User: Which surface of the target, a putative acetyltransferase from Sphingobacterium, does this nanobody cover?

Target: MEKITFRFGTLHDIVSLQELFVGTIKSICIQDYSAEQVAVWSSGSENMQRWTQVLTEQYVLIAVLNNSIVGFCTLAEGRYIDLFFVHKDYQGQKIASQLYQYIEAEARRQNTDRLTADVSKTAKPFFIKMGFTTVKEQEVILKDVAFINYKMVKAITPNQNSACFGL

Starting nanobody: QVQLQESGGGLVQPGGSLRLSCIASGRTEGIIIMGWFRQVPGKERTFVSGIDIFSKRTYYVNSVKGRFTISRDRAKNTVYLQMNSLKPEDTAVYYCAAKLQFDDGPYWGQGTQVTVSS

Backbone model:
């Protein structure tokens, strides 16, 4: 039995990550968002400039099980969790927790003392379980459609003054 | 596996400048930090400068701050070390280093000699 493995994302993964993004939103987020909201949110997969920037500028971590991409997450500037998605067919298998452990370790390595995220209704319970607290509920407008999400934060202890190579 | 190839070393007078380059090739998608160490004969390699691939943050040992600048050309998968106001104590073999997220590390280049002498 193969275990979950992890690697960084590259531009070659862009289509697969977009498919996972859309599939998760359309299958899992419908319990917390309207059909119109799901359609608008999932249409974000069409923004190739954003996806290219994410994959070239952010810490992009991909979880793989049985040669299939089963989840991914991204960290911007060592402090902001931008994207966090687990495949619809692999929920409840600790994939999210393992992805988060890597994200937090990377933030600490980058000398970050506070993680932040703008968290969907669907993902909020997971972030609470990981130790985030809600700063505020907020309304976000995408293509004239309003969404409720949550600005959440977690204090963390950065790695000490160790060299950036950790030697 | 990752291969690192340095260039740009040489002989220069005190107060002079050199620019070192390091090209990364192979399985470079796992690199999280690139940078430079230097080694004087009979001593261990010591950290000079580093750049975090994702945060773009730069790091310098105190003795080179204000004189050395690390930068990255993502399109060429290359990291540079601009060394200005060179001093005799900067004389060393300079090694490019890369740290990968999922491998023990770091990976090293073959080194390039920098000699600062009148």
């Amino acid at each position: 039995m193969e275990k979950i493995t992890f690697r960084f994302g590259t531009l070659h993964d862009i289509v697969s990550l977009q498919e996972l993004f859309v599939g998760t939103i359309k299958s899992i987020c419908i319990q917390d968002y309207s059909a119109e909201q799901v359609a608008v949110w999932s249409s974000g997969s069409e923004n190739m400039q954003r996806w290219t920037q994410v994959l070239t500028e952010q810490y992009v971590l991909i979880a793989v099980l049985n040669n299939s991409i089963v989840g991914f997450c991204t960290l911007a500037e060592g402090r902001y969790i931008d994207l966090f998605f687990v495949h619809k067919d692999y929920q409840g298998q600790k994939i999210a927790s393992q992805l988060y452990q890597y994200i937090e370790a990377e933030a600490r390595r980058q000398n970050t003392d506070r993680l932040t995220a703008d968290v969907s209704k669907t993902a909020k319970p997971f972030f609470i379980k990981m130790g985030f607290t809600t700063v505020k509920e907020q309304e976000v407008i995408l293509k004239d459609v309003a969404f409720i999400n949550y600005k959440m934060v977690k204090a963390i202890t950065p790695n000490q003054n160790s060299a950036c190579f950790g030697l | 596996q990752v291969q690192l190839q340095e260039s740009g070393g040489g002989l220069v007078q005190p107060g002079g400048s050199l620019r070192l380059s390091c090209i990364a090739s192979g399985r470079t998608e796992g690199i999280i930090i690139m940078g430079w160490f230097r080694q004087v004969p009979g001593k261990e390699r010591t950290f000079v400068s580093g750049i975090d691939i994702f945060s773009k943050r730069t790091y310098y040992v105190n003795s080179v701050k204000g004189r050395f600048t690390i930068s990255r050309d993502r399109a060429k998968n290359t990291v540079y070390l601009q060394m200005n106001s060179l001093k005799p104590e900067d004389t060393a073999v300079y090694y490019c280093a890369a740290k990968l997220q999922f491998d023990d590390g770091p990976y090293w280049g073959q080194g390039t000699q920098v000699t600062v002498s009148s």

Expert: It covers a strand surface around target Phe8 and Tyr59, the neighbouring helix carrying Tyr102, Glu106 and Arg109, and the tail around Phe165. Numbering is sequential along each chain, without an antibody scheme. All structures here are computed models, and the outcomes are predictions drawn from them rather than measurements.

User: What happens with binder Glu29 to Asp and Ile32 to Asn in CDR1?

Expert: Predicted affinity increases, making this the running best. Glu29 only grazes target Phe8, whereas Asp29 forms a backbone-to-backbone hydrogen bond with it and rests against Arg7. Asn32 keeps isoleucine's contact with target Phe8 but loses Arg109, and binder Phe54 leaves target Gln58. The backbone pairing may anchor the loop, though neither mutation is tested alone.

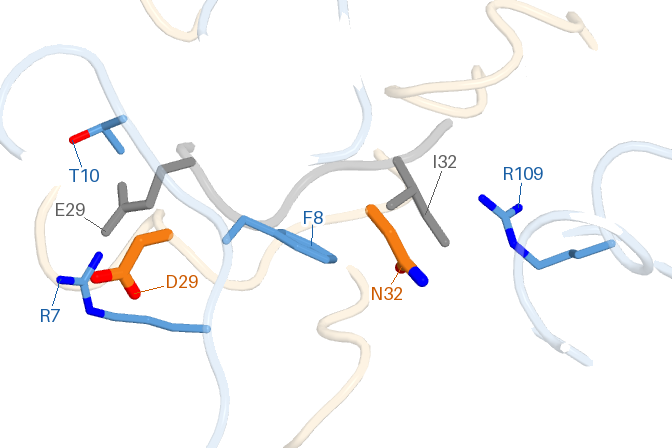
Glu29 to Asp and Ile32 to Asn, old side chains gray and new orange, with target Arg7, Phe8 and Arg109 in blue. Throughout, dashed lines are the polar contacts of just the one model drawn; the text follows the consensus of the predictions, so the two can differ.

User: Building on that, what about Ile31 to Asn and Ser55 to His?

Expert: The design underperforms badly in silico. Previously, Ile31 brushes target Phe8 and Ser55 sits against target Gln110. The variant cannot be placed reliably, so its contacts offer no explanation.

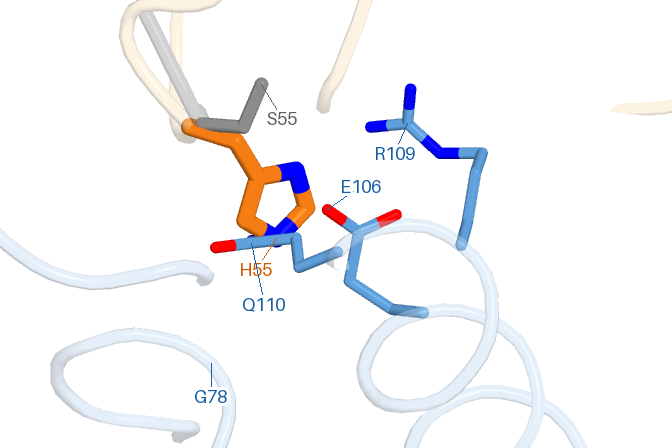
Ser55 to His, overlaid on the earlier pose near target Glu106, Arg109 and Gln110.

User: And Gly30 to Leu with Arg57 to Lys?

Expert: This pair is predicted to stabilize the complex and is carried forward. Gly30 scarcely reaches target Phe8, while leucine lies against target Arg7, plausibly covering its aliphatic stem. Binder position 57 stays marginal to target Asn111, and binder Phe102 loses contact with target Arg7 and Phe8.

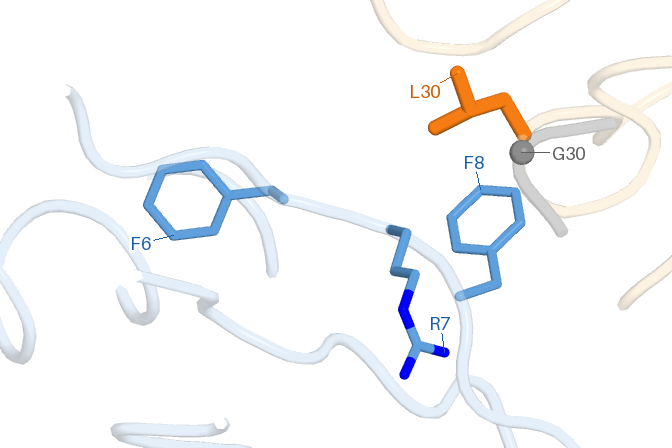
Gly30 to Leu beside target Phe6, Arg7 and Phe8.

User: In CDR3, how do Gln101 to Leu and Phe102 to Pro fare?

Expert: Predicted affinity decreases. Gln101 contacts target Phe8 and hydrogen-bonds to target Tyr59; leucine instead meets target Phe6, Arg7, Phe8 and Tyr102. Proline keeps only target Tyr102, giving up phenylalanine's contacts with Phe6 and Leu61. Its rigid ring may also constrain the loop.

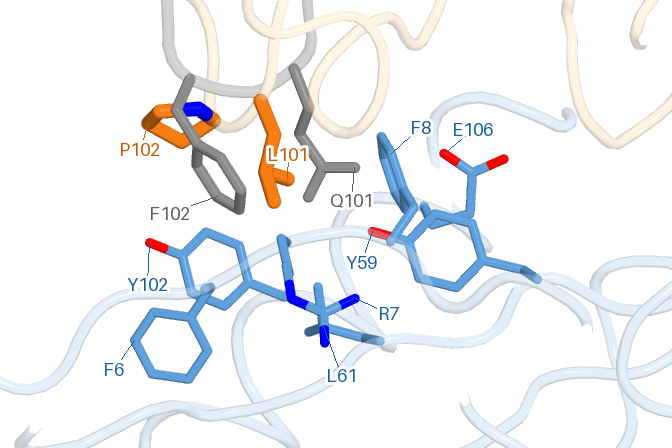
Gln101 to Leu and Phe102 to Pro among target Phe6, Phe8, Tyr59 and Tyr102.

User: What about Ile33 to Leu and Asp52 to Tyr?

Expert: They are predicted to destabilize the complex greatly. Leu33 retains target Phe165 and adds Cys164, but Tyr52 replaces aspartate's salt bridge to target Arg109 with simple packing. Losing that charge pair may outweigh a new hydrogen bond from binder Asn32 to target Glu106.

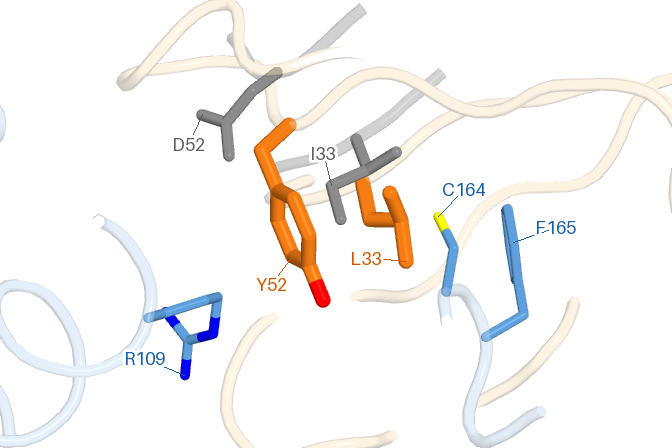
Ile33 to Leu and Asp52 to Tyr with target Arg109, Cys164 and Phe165.

User: How does Gly35 to Trp with Phe54 to Leu do?

Expert: Predicted affinity falls steeply, and no trustworthy arrangement emerges. In the running best, Gly35 lies at the edge of target Phe165, and Phe54 nestles against target Phe8 and Tyr59. Tryptophan could crowd the target's tail, while leucine removes an aromatic partner.

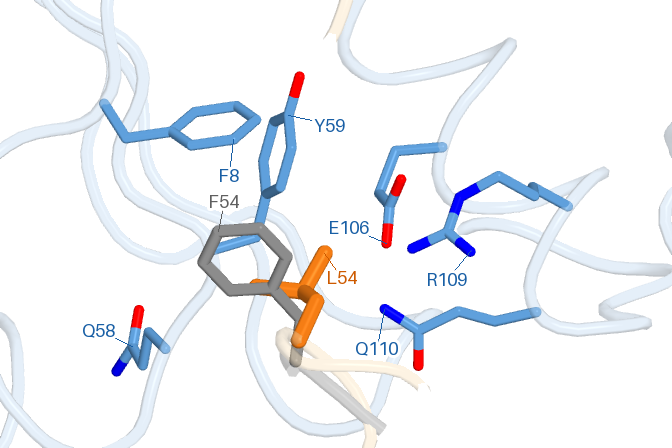
Phe54 to Leu, superimposed on the earlier pose near target Phe8 and Tyr59.

User: Within CDR2, what do Asp52 to Gln and Ser55 to Tyr give?

Expert: The design underperforms in silico. Gln52 hydrogen-bonds to target Gln110 and the Ala163 backbone. Tyr55 keeps serine's contact with target Gln110, adds target Tyr59, Glu77 and Gly78, and hydrogen-bonds to Glu106. Those gains may not repay the lost salt bridge to target Arg109.

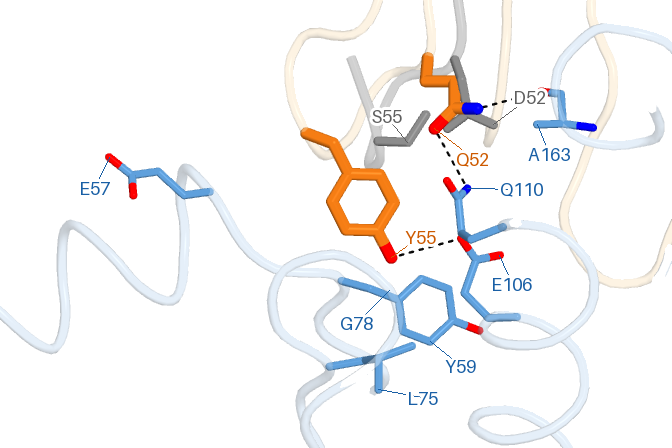
Asp52 to Gln and Ser55 to Tyr near target Tyr59, Glu106, Gln110 and Ala163.

User: What about Gln101 to Leu with Phe102 to Asp?

Expert: This design outperforms the running best in silico and replaces it. Leu101 gives up the hydrogen bond to target Tyr59, keeps Phe8, and takes over the Phe6, Leu61 and Tyr102 patch from binder Phe102. Asp102 hydrogen-bonds to target Tyr102. Binder Asn32 and Lys99 gain hydrogen bonds to target Arg109 and the Phe165 backbone, respectively. Only position 102 differs from the proline design, so aspartate is the preferred neighbour for Leu101, perhaps through its hydrogen bond and freer backbone.

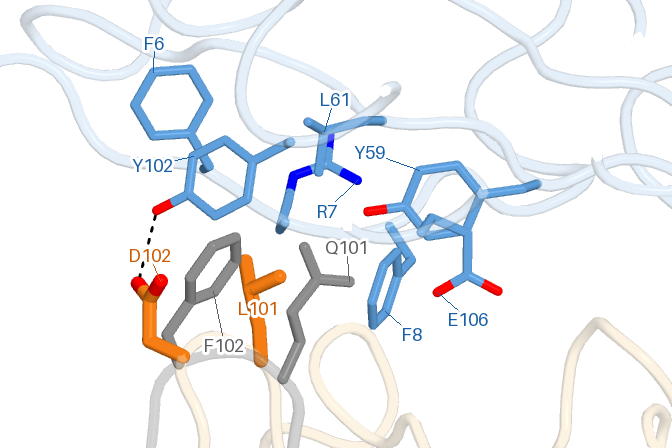
Gln101 to Leu and Phe102 to Asp among target Phe6, Phe8, Leu61 and Tyr102.

User: And Ile31 to Leu with Gly50 to Asn?

Expert: Predicted affinity decreases. Position 31 still just skims target Phe8. Asn50 presses against target Phe165, which glycine hardly reaches, and binder Tyr59 gains target Ala163. These added contacts do not explain the decline.

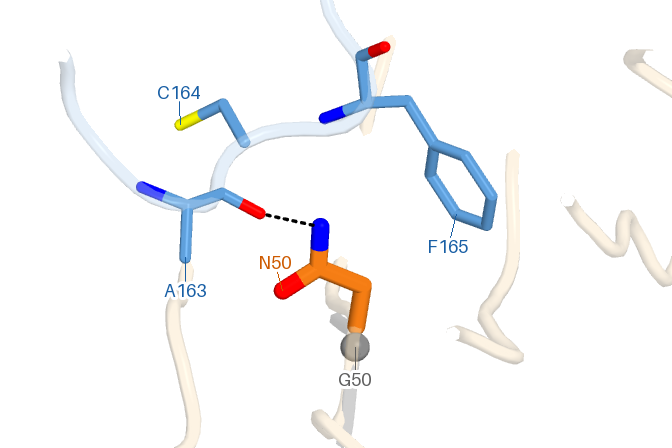
Gly50 to Asn beside target Ala163, Cys164 and Phe165.

User: What comes of Asn32 to Leu and Ala97 to Trp?

Expert: The pair is predicted to destabilize the complex severely, leaving no dependable model. Leucine cannot reproduce asparagine's side-chain hydrogen bonding near target Arg109. Ala97 already touches target Phe165, so tryptophan may not fit.

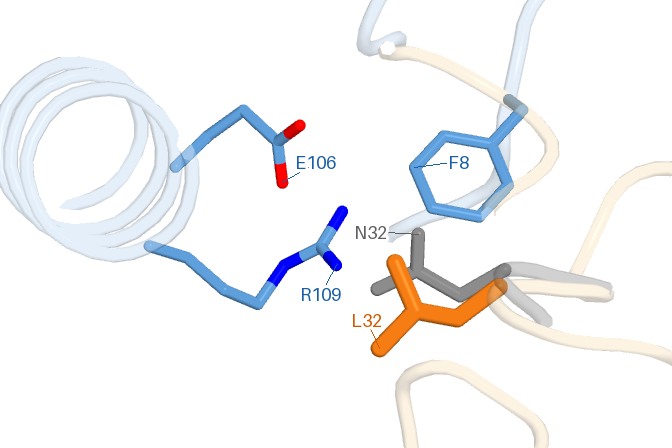
Asn32 to Leu, overlaid on the earlier pose near target Phe8, Glu106 and Arg109.

User: How about Leu30 to Tyr and Ser55 to Thr?

Expert: Predicted affinity decreases sharply. Tyr30 contacts target Arg7 as leucine does, but binder Asp29 stops packing there. Thr55 largely loses serine's contact with target Gln110, and binder Asp102 loses its hydrogen bond to target Tyr102. Either the larger ring or the added branch could disturb the fit.

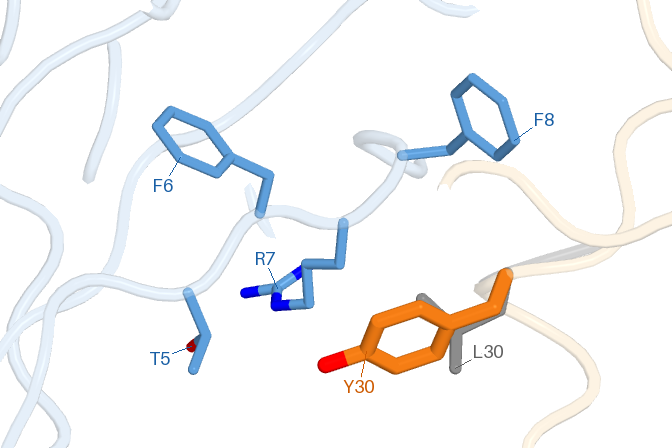
Leu30 to Tyr beside target Phe6, Arg7 and Phe8.

User: What do Asp29 to Leu and Ser55 to Asn do?

Expert: They underperform in silico. Leu29 preserves the backbone bond to target Phe8 and the packing against Arg7, but not the salt bridge that Asp29 makes with Arg7 in the running best. Asn55 now hydrogen-bonds to target Gln110, binder Asn32 switches from target Arg109 to Glu106, and binder Asp102 loses its hydrogen bond. The missing charge is one plausible cost.

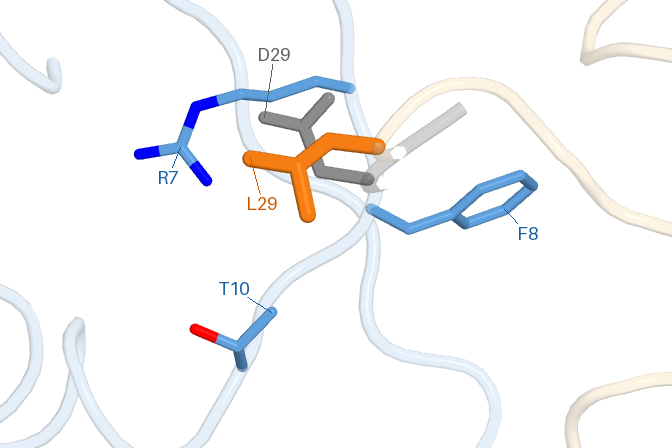
Asp29 to Leu with target Arg7, Phe8 and Thr10.

User: And Phe54 to Tyr with Pro106 to Tyr?

Expert: These mutations are predicted to destabilize the complex. Tyr54 keeps target Phe8 but loses target Tyr59. In CDR3, Tyr106 contacts target Phe165 as proline does and hydrogen-bonds to its backbone, while binder Lys99 loses that bond. This looks like a mere exchange at the tail, and binder Asn32 also loses its bond to target Arg109.

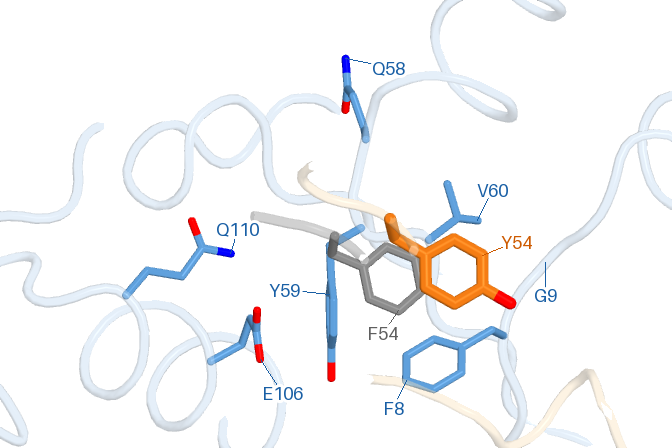
Phe54 to Tyr near target Phe8, Gln58 and Tyr59.

User: How do Ile31 to Tyr and Leu101 to Met compare?

Expert: Predicted affinity goes down. Tyr31 remains as peripheral to target Phe8 as isoleucine. Met101 keeps target Phe6, Phe8 and Tyr102 but trades Leu61 for Arg7, suggesting that branched leucine fills this hydrophobic patch better.

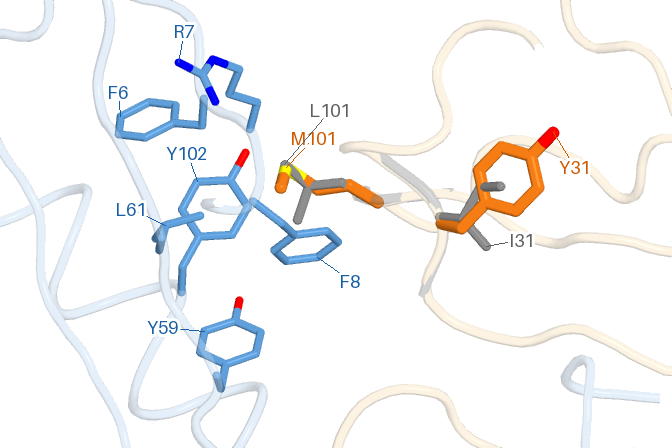
Leu101 to Met and Ile31 to Tyr with target Phe6, Arg7, Phe8 and Leu61.

User: What about Ile51 to Trp and Phe54 to Val?

Expert: The design underperforms by a wide margin in silico. Trp51, like isoleucine, hardly meets target Cys164. Val54 holds target Tyr59 but loses Phe8, while binder Lys56 gains a hydrogen bond to the target Thr56 backbone. Valine may be too short to span both rings, and tryptophan could strain CDR2.

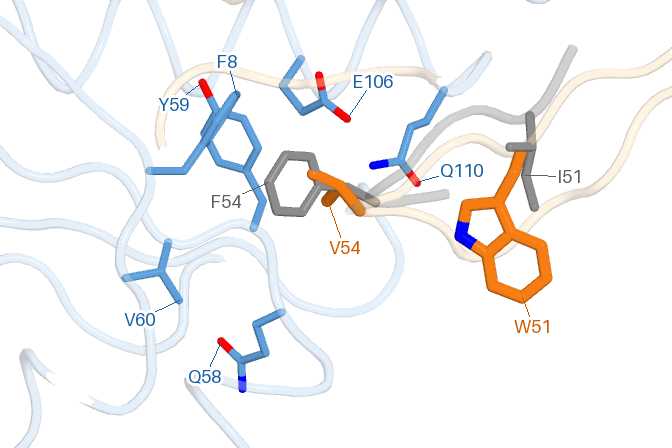
Phe54 to Val and Ile51 to Trp with target Phe8, Gln58 and Tyr59.

User: And Gly35 to Tyr with Pro106 to Ser?

Expert: Predicted affinity drops greatly, and the binder's placement becomes uncertain. Beforehand, Gly35 borders target Phe165 and Pro106 rests on it. Tyrosine might obstruct that ring, while serine offers it less nonpolar surface.

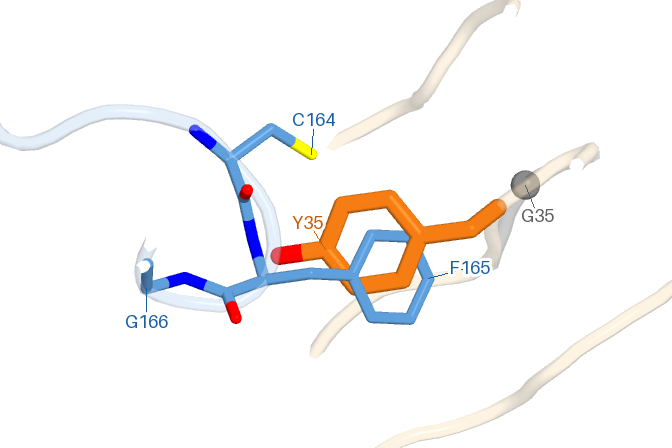
Gly35 to Tyr, superimposed on the earlier pose near target Cys164, Phe165 and Gly166.

User: Which design is best overall, and what does this target want?

Expert: The best combines Glu29 to Asp, Gly30 to Leu, Ile32 to Asn, Arg57 to Lys, Gln101 to Leu and Phe102 to Asp. It far outperforms the start in silico, with a confidently modelled interface.

Its sequence: QVQLQESGGGLVQPGGSLRLSCIASGRTDLINIMGWFRQVPGKERTFVSGIDIFSKKTYYVNSVKGRFTISRDRAKNTVYLQMNSLKPEDTAVYYCAAKLLDDDGPYWGQGTQVTVSS

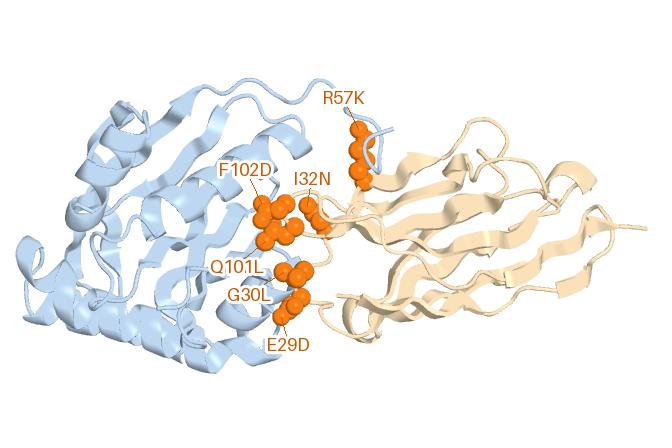
The whole final complex, target pale blue and binder pale orange, with side chains that differ from the start as orange spheres.

The predictions favor an acidic binder residue at 29 and leucine at 30 against target Arg7, with polar Asn32 and acidic Asp52 facing target Arg109. They also favor binder Phe54 across target Phe8 and Tyr59, binder Leu101 in the hydrophobic patch around target Phe6 and Leu61, and binder Asp102 accepting a hydrogen bond from target Tyr102. Target Phe165 is cradled by nonpolar binder Ile33, Phe37, Phe47, Ala97 and Pro106, with Lys99 bonding to its backbone.

They disfavor designs with bulky residues at binder positions 35 or 97, proline at 102, neutral residues at 29 or 52, or replacements for Phe54 or the small Ser55. Because the mutations come in pairs, most of these single-position preferences remain inferences.